Engineer: The target is an HTH merR-type domain-containing protein from Enterococcus.

Target sequence: MKTYRTAEVANIVGLHPNTIRRYEEWELIPIPPRAENGYRVFTDYHIETIKIAQVAFQIEVLQSGLRLTMVEMVKAVARYDFEEAQSLLDRYLELVDQEIADAHDVINVAEELLAGKTEDEPLLLTRSEAAEYLGVTSEALRNWERNGLLTIKRSKNNYRTYDNEDIKRLKIIRTLRSAKYSLAAILRMLNAIDQEKQDTIKTLLNPTDPDDSIITACDNLIDSLEKAKSNARELKTQVVEMQERFFN

Starting binder: SDEEYLQELIADPEDGENNYIALAFYLHNSPDGYSEEVERDVDRMMQAFKEGKKEELAEAIIEIEKKHGLR

Structure prediction before any mutation:
Amino acid sequence: MKTYRTAEVANIVGLHPNTIRRYEEWELIPIPPRAENGYRVFTDYHIETIKIAQVAFQIEVLQSGLRLTMVEMVKAVARYDFEEAQSLLDRYLELVDQEIADAHDVINVAEELLAGKTEDEPLLLTRSEAAEYLGVTSEALRNWERNGLLTIKRSKNNYRTYDNEDIKRLKIIRTLRSAKYSLAAILRMLNAIDQEKQDTIKTLLNPTDPDDSIITACDNLIDSLEKAKSNARELKTQVVEMQERFFN
Amino acid sequence: SDEEYLQELIADPEDGENNYIALAFYLHNSPDGYSEEVERDVDRMMQAFKEGKKEELAEAIIEIEKKHGLR
């Protein structure tokens, strides 16, 4: 079995030797045994695990749940747990599909807001009901309100209610926050929608800044998520090939 | 604005280690690859994590993401 020193591995995978040592510390590769002189002894399996990690992290994925799932997948490969690695890739793909669906829903919501449609059956949800409906925490809703992203329609009383328009705006906030857009950027985007509804003639003469378009933001997010999806499917194949190469 | 993202990072039950590892890995595989600046950024996150300083780690993640054009 061929073995390698740290500098040889670093050269093969195109990383700095200190980066290879960090990957051991982070459990992204199996713990290499030590030679009598104390040097790390790497094998082809270590090199291929690093290559898996390079593919796993080459796509810029803004949503932290996707990042965390991918890190756990690489750690599973480092533990020789190929069943768990495949399960985590399946979960990753499911999360990506949900994010793509949410982004499409937000595009539809933004179009409804611009068209001024109000024909939905009335909703009046409590904060807890709205949080459950949207799949977020009540604390997240409170924090978004504190930061000015949502205003209660009526003067405040002892509790808050969320109507259809509130829910539409919350869907936009939820999806763009998961894509790591700042609250300031999201606020600008929401304000741009409101301005377009009120200043139609002015908007025609001075078009909205493309950087503030919710639809453009969602299209870009979908494009990134489609790339992440393709990348994860390739990883599923590579994990199978790795298992077959090293364990039959 | 950044305050709100900060609170979400602090509250994430799978925070810290995996989040900064993913960011570090992305930076190491970026066109700039390894550099002293990237290594200082990675060291800052790692040190904050090892010391259990969740707020400092979240602040570092946000600042490093912004510095490198990720947010």
């Amino acid at each position: 079995m061929k073995t390698y020193r740290t500098a040889e591995v670093a050269n093969i995978v195109g990383l700095h030797p200190n980066t290879i040592r960090r990957y051991e510390e982070w459990e992204l590769i199996p713990i290499p045994p030590r030679a009598e002189n104390g040097y790390r002894v790497f094998t082809d399996y270590h090199i291929e695990t690093i290559k898996i990690a390079q593919v796993a992290f080459q796509i810029e994925v803004l949503q932290s749940g996707l990042r965390l799932t991918m890190v756990e997948m690489v750690k599973a490969v480092a533990r020789y747990d190929f069943e768990e690695a495949q399960s985590l890739l399946d979960r990753y793909l499911e999360l990506v599909d949900q994010e793509i669906a949410d982004a499409h829903d937000v595009i539809n919501v933004a179009e409804e807001l611009l068209a001024g449609k109000t024909e939905d059956e009335p909703l009046l949800l409590t904060r807890s009901e709205a949080a459950e409906y949207l799949g977020v925490t009540s604390e997240a809703l409170r924090n978004w309100e504190r930061n000015g992203l949502l205003t209660i329609k009526r003067s405040k009383n002892n509790y808050r209610t969320y109507d259809n328009e509130d829910i539409k705006r919350l869907k936009i906030i939820r999806t763009l926050r998961s894509a790591k857009y700042s609250l300031a950027a999201i606020l600008r985007m929401l304000n741009a929608i409101d301005q377009e509804k009120q200043d139609t003639i002015k908007t025609l003469l001075n078009p909205t800044d493309p950087d503030d378009s919710i639809i453009t933001a969602c299209d870009n997010l979908i494009d990134s998520l489609e790339k992440a999806k393709s990348n994860a499917r390739e990883l599923k194949t590579q994990v199978v090939e790795m298992q077959e190469r090293f364990f039959n | 604005s950044d305050e709100e993202y900060l609170q979400e990072l602090i509250a994430d039950p799978e925070d810290g280690e995996n989040n900064y590892i993913a960011l570090a890995f992305y930076l190491h595989n970026s066109p700039d690859g390894y550099s002293e600046e990237v290594e200082r950024d990675v060291d800052r996150m790692m040190q904050a994590f090892k010391e259990g300083k969740k707020e400092e780690l979240a602040e570092a993640i946000i600042e490093i993401e912004k510095k490198h054009g990720l947010r």

Analyst: All structures and binding effects here are computed, with nothing measured in a lab.

Engineer: What does N to A at binder position 18 do in the first round?

Analyst: It ranks about the same, so the start stays. N18, in helix 2, hydrogen-bonds to target E72 and K75 and rests against L68 and V71. Alanine touches only R67 and L68, though a new salt bridge from binder E17 to target K75 may compensate.

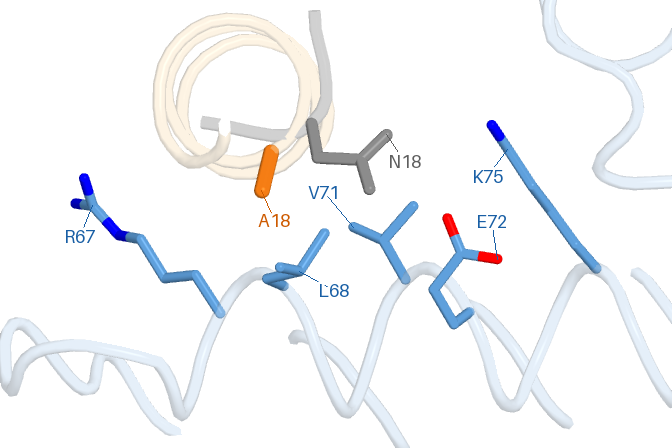
N to A at position 18, with the old side chain gray, the new one orange, and target R67, L68, V71, E72 and K75 blue. These views use one predicted model apiece and draw its polar contacts as dashes; some don't hold up in repeat predictions, and the text doesn't count them.

Engineer: And A to E at position 22?

Analyst: It is predicted to bind worse. A22 sits against target R67, and the glutamate variant cannot be placed reliably, so crowding is only a guess.

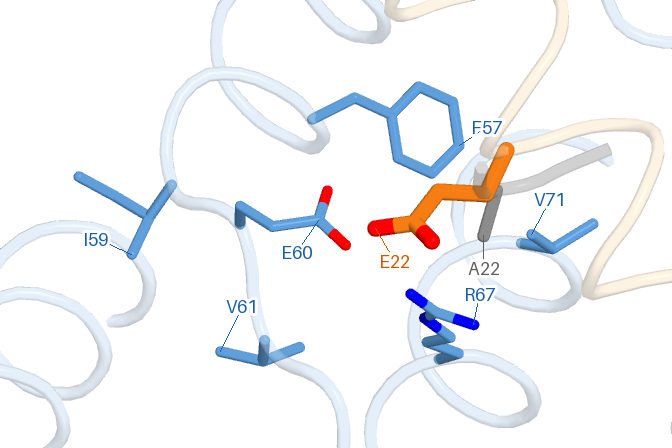
A to E at position 22, with target F57, E60 and R67.

Engineer: What about Y to L at position 34?

Analyst: The prediction is level. This loop residue keeps its contact with target H16 and adds L15, while binder F25 loses touch with target Q54.

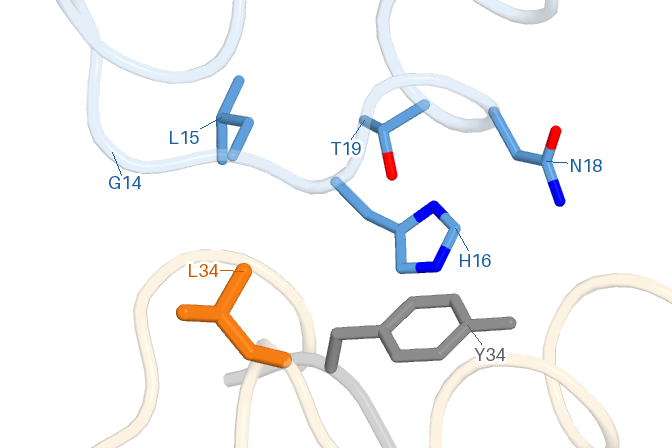
Y to L at position 34, with target L15 and H16.

Engineer: Y to F at position 5, with Y to D at position 34?

Analyst: The ranking hardly moves. Position 5 loses its hydrogen bond and packing with target K180, and position 34 lets go of target H16. Neither tyrosine seems essential.

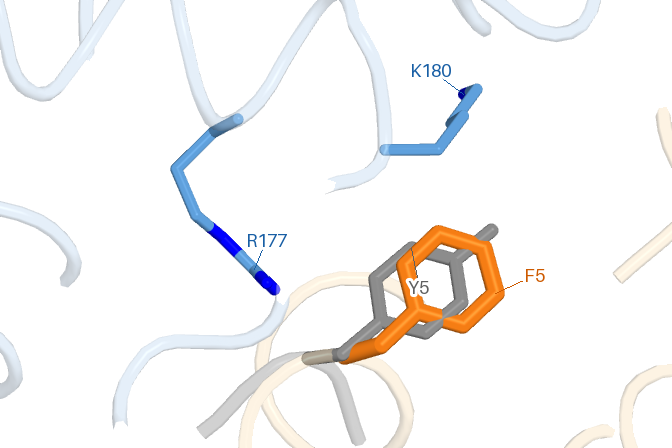
Y to F at position 5, with target R177 and K180.

Engineer: How does F to Y at position 25 fare?

Analyst: It comes out behind in the prediction. F25, in helix 2, nestles among target Y23, L28, A53, Q54 and F57. The tyrosine variant has no dependable modelled arrangement, but this largely nonpolar pocket may lack room for a hydroxyl.

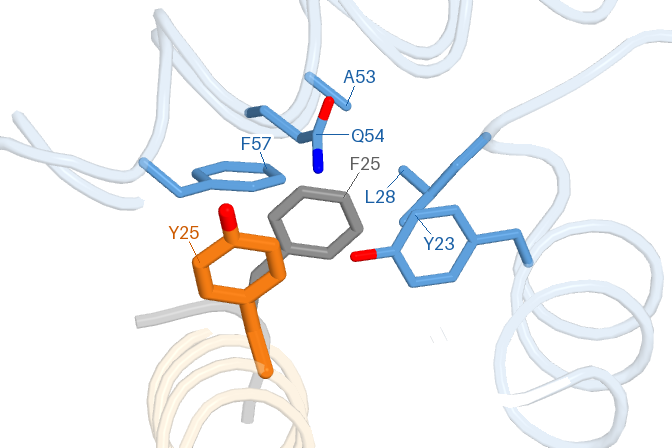
F to Y at position 25, with target Y23, L28 and F57.

Engineer: Y to R at position 20, plus F to L at position 25?

Analyst: Together they rank alongside the start. R20 gives up the tyrosine's hydrogen bond and packing with target W26, while L25 retains target Y23, L28 and F57. The binder also shifts, and the separate effects are unclear.

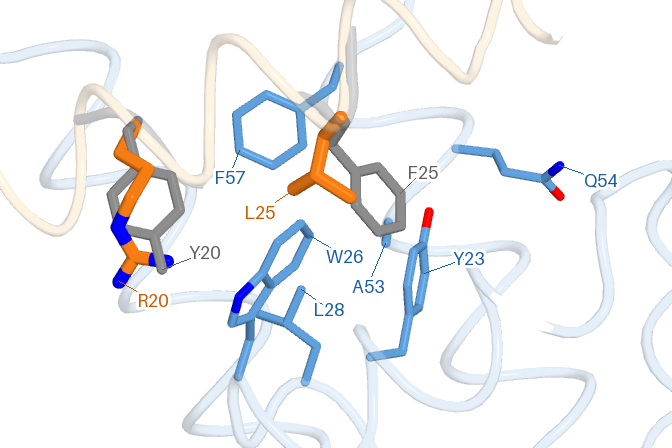
Y to R at position 20 and F to L at position 25, with target Y23, W26 and F57.

Engineer: And F to V at position 25 alone?

Analyst: It is predicted to bind far more tightly and becomes the best design so far. Valine lies against target Y23, W26 and F57, and binder N29 now contacts target Q54 and hydrogen-bonds to its backbone. A compact, branched side chain probably lets the helix settle better than longer ones do.

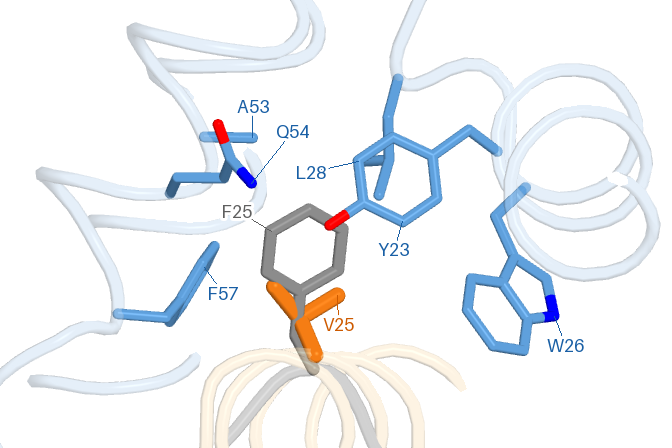
F to V at position 25, with target Y23, W26, Q54 and F57.

Engineer: With V25 in place, what about N to A at position 18?

Analyst: This time it ranks better and is kept. Alanine sheds the hydrogen bonds to target E72 and K75 and rests on nonpolar L68 and V71, while binder E8 gains a salt bridge to target K180. Its value apparently depends on how the helix sits.

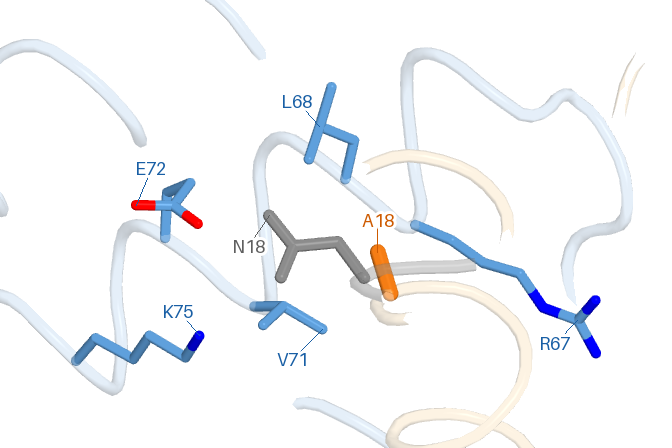
N to A at position 18, with target L68, V71, E72 and K75.

Engineer: N to S at position 19, with H to A at position 28?

Analyst: Predicted binding is about unchanged, so neither is kept. S19 loses the hydrogen bond to target R67, and A28 only grazes target T19. New hydrogen bonds, from binder Y5 to target R67 and binder E39 to target N18, may offset that.

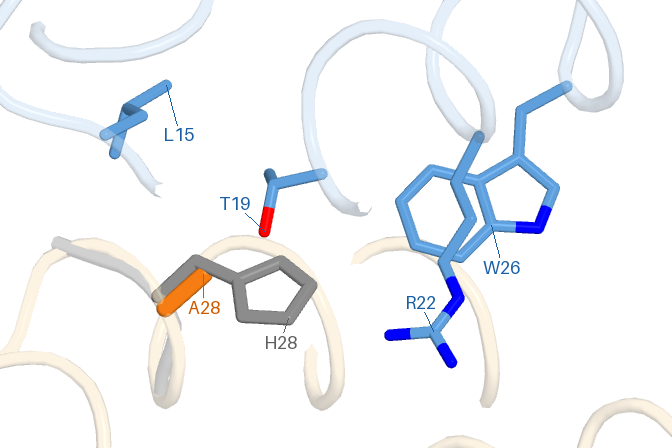
H to A at position 28, with target L15 and T19.

Engineer: E to K at position 14, with K to Y at position 50?

Analyst: They rank level and are left out. Position 14 only brushes target L68 either way. Position 50, in helix 3, trades a salt bridge with target E25 for faint contact with E25 and W26.

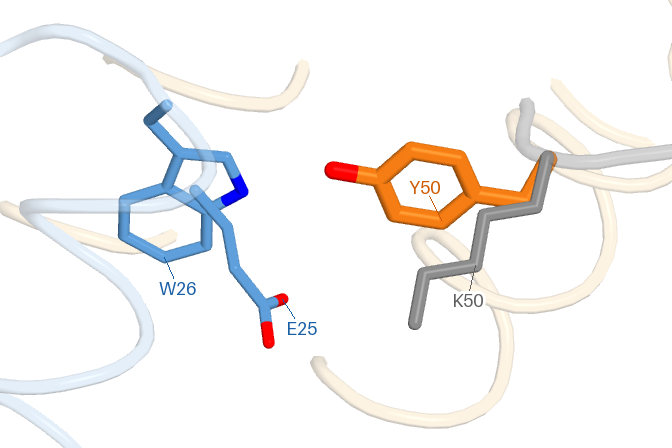
K to Y at position 50, with target E25 and W26.

Engineer: Suppose K to Y at position 50 comes with Y to M at position 20?

Analyst: Again the ranking holds, and neither is adopted. The bridge to target E25 goes, as do the hydrogen bond and packing with W26. The contacts don't explain why that costs so little.

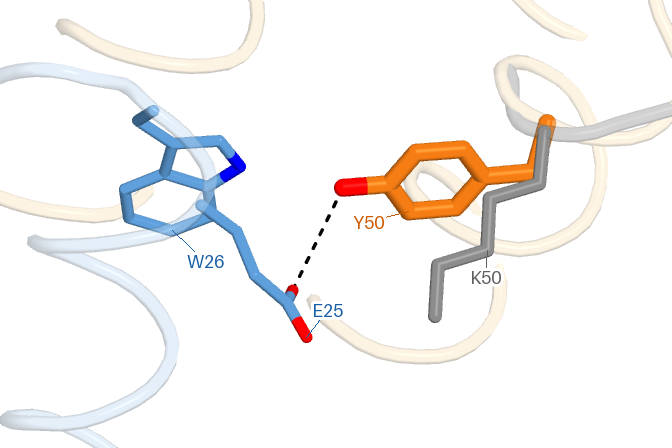
K to Y at position 50, with target E25 and W26.

Engineer: What does N to D at position 29 do?

Analyst: It is predicted to bind more weakly. Aspartate hydrogen-bonds to target Y23 instead of the Q54 backbone, and binder V25 loses its packing against Y23. Asparagine's amide can donate a hydrogen bond where a carboxylate cannot, which may be the reason.

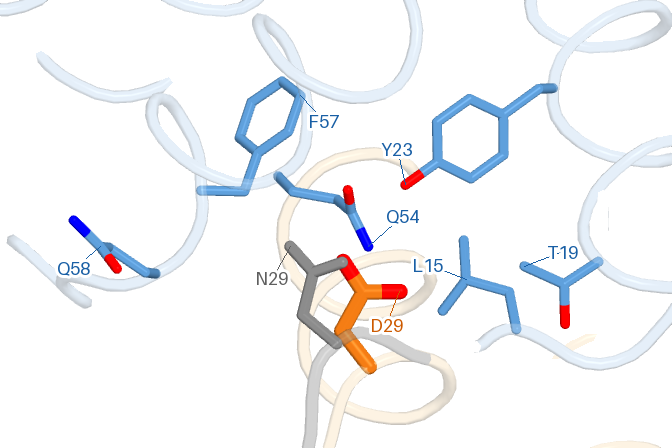
N to D at position 29, with target Y23 and Q54.

Engineer: And E to V at position 17, with K to Y at position 50?

Analyst: That pair is expected to reduce affinity. Position 17 loses its light contact with target K75, and position 50 its bridge to target E25. Removing an acid near K75 may matter, but the valine is never tested alone.

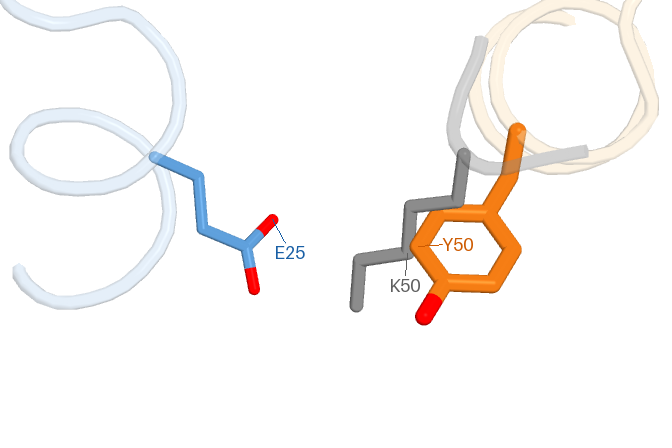
K to Y at position 50, with target E25.

Engineer: E to R at position 4?

Analyst: It comes out even and is not kept. A salt bridge from helix 1 to target R177 gives way to neighbouring positive charges, perhaps balanced by a new backbone hydrogen bond between binder S1 and target K180.

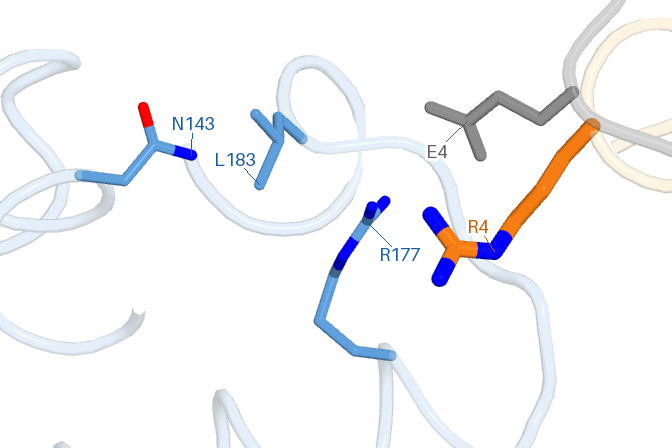
E to R at position 4, with target N143, R177 and L183.

Engineer: Y to H at position 20, with N to E at position 29?

Analyst: The pair ranks worse. H20 scarcely reaches target W26. E29 still hydrogen-bonds to target Q54, but no longer to its backbone. That echoes the aspartate result, although either substitution could contribute.

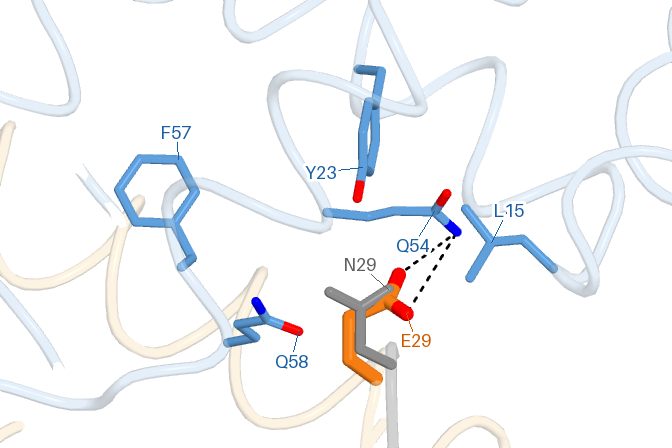
N to E at position 29, with target Y23 and Q54.

Engineer: Y to E at position 5, with Y to N at position 34?

Analyst: They come out ahead in the prediction, and both carry forward. Where Y5 only skims target R67, E5 forms a salt bridge with target R177 and touches S182. N34 replaces ring packing on target H16 with a hydrogen bond to its backbone. Nearby salt bridges rearrange in helix 1, and the credit cannot be divided.

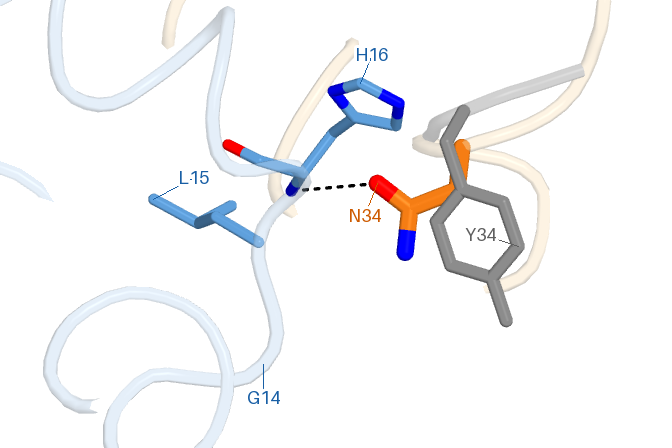
Y to N at position 34, with target G14, L15 and H16.

Engineer: H to E at position 28?

Analyst: Expected affinity is much the same, so H28 stays. Histidine already touches target T19 and hydrogen-bonds to R22. Glutamate's hydrogen bond to T19 and salt bridge with R22 engage the same partners.

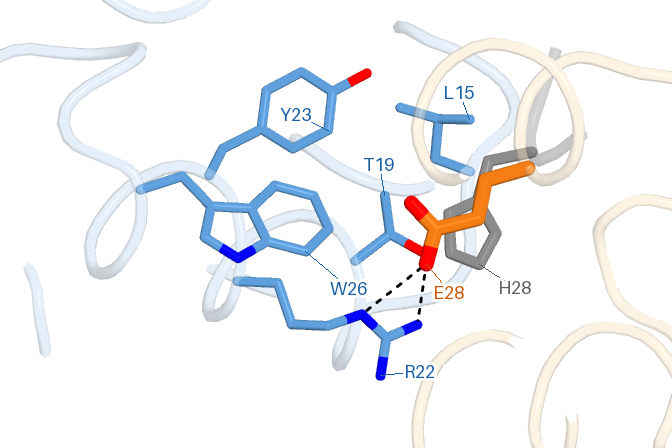
H to E at position 28, with target T19 and R22.

Engineer: D to I at position 15, with E to Q at position 39?

Analyst: This pair is expected to enhance affinity and is kept. D15 hardly meets target L68, whereas I15 lies against S64 and L68, plausibly a better nonpolar match. Q39 exchanges a salt bridge with target R22 and a hydrogen bond to target N18 for hydrogen bonds to R22 and contact with H16. Either substitution may be responsible.

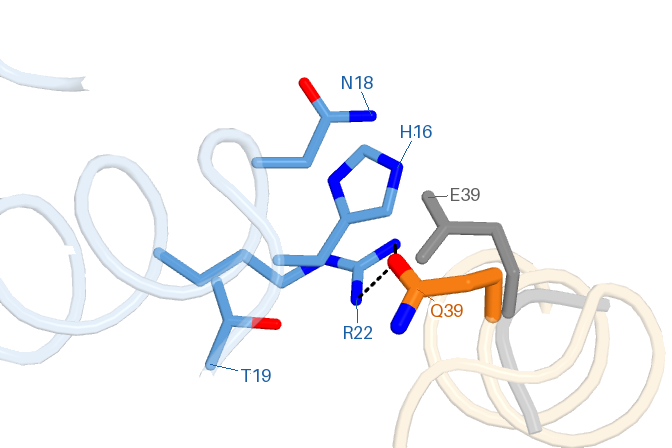
E to Q at position 39, with target H16, N18 and R22.

Engineer: Which design is best overall?

Analyst: The one carrying E5, I15, A18, V25, N34 and Q39, which is predicted to bind far better than the start.

Final binder: SDEEELQELIADPEIGEANYIALAVYLHNSPDGNSEEVQRDVDRMMQAFKEGKKEELAEAIIEIEKKHGLR

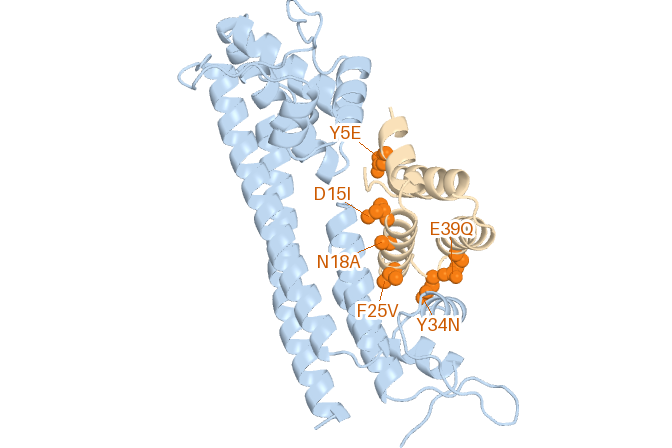
The final complex, with the target pale blue, the binder pale orange, and side chains that differ from the start as orange spheres.

Engineer: What does this target want from a binder?

Analyst: The predictions favor a closely fitting helix 2. The clearest preference is compact, nonpolar V25 against target Y23, W26 and F57, with the amide of binder N29 reaching the target's Q54 backbone. Small A18 and A22 suit the surface around target R67 and L68.

As pairs, the predictions favor nonpolar I15 near target L68 with the Q39 amide at target R22, and acidic E5 near target R177 and K180 with polar N34 at the target's H16 backbone. They argue against aromatic rings at binder position 25 and acids at 22 or 29, and against changing E17 to valine together with K50 to tyrosine.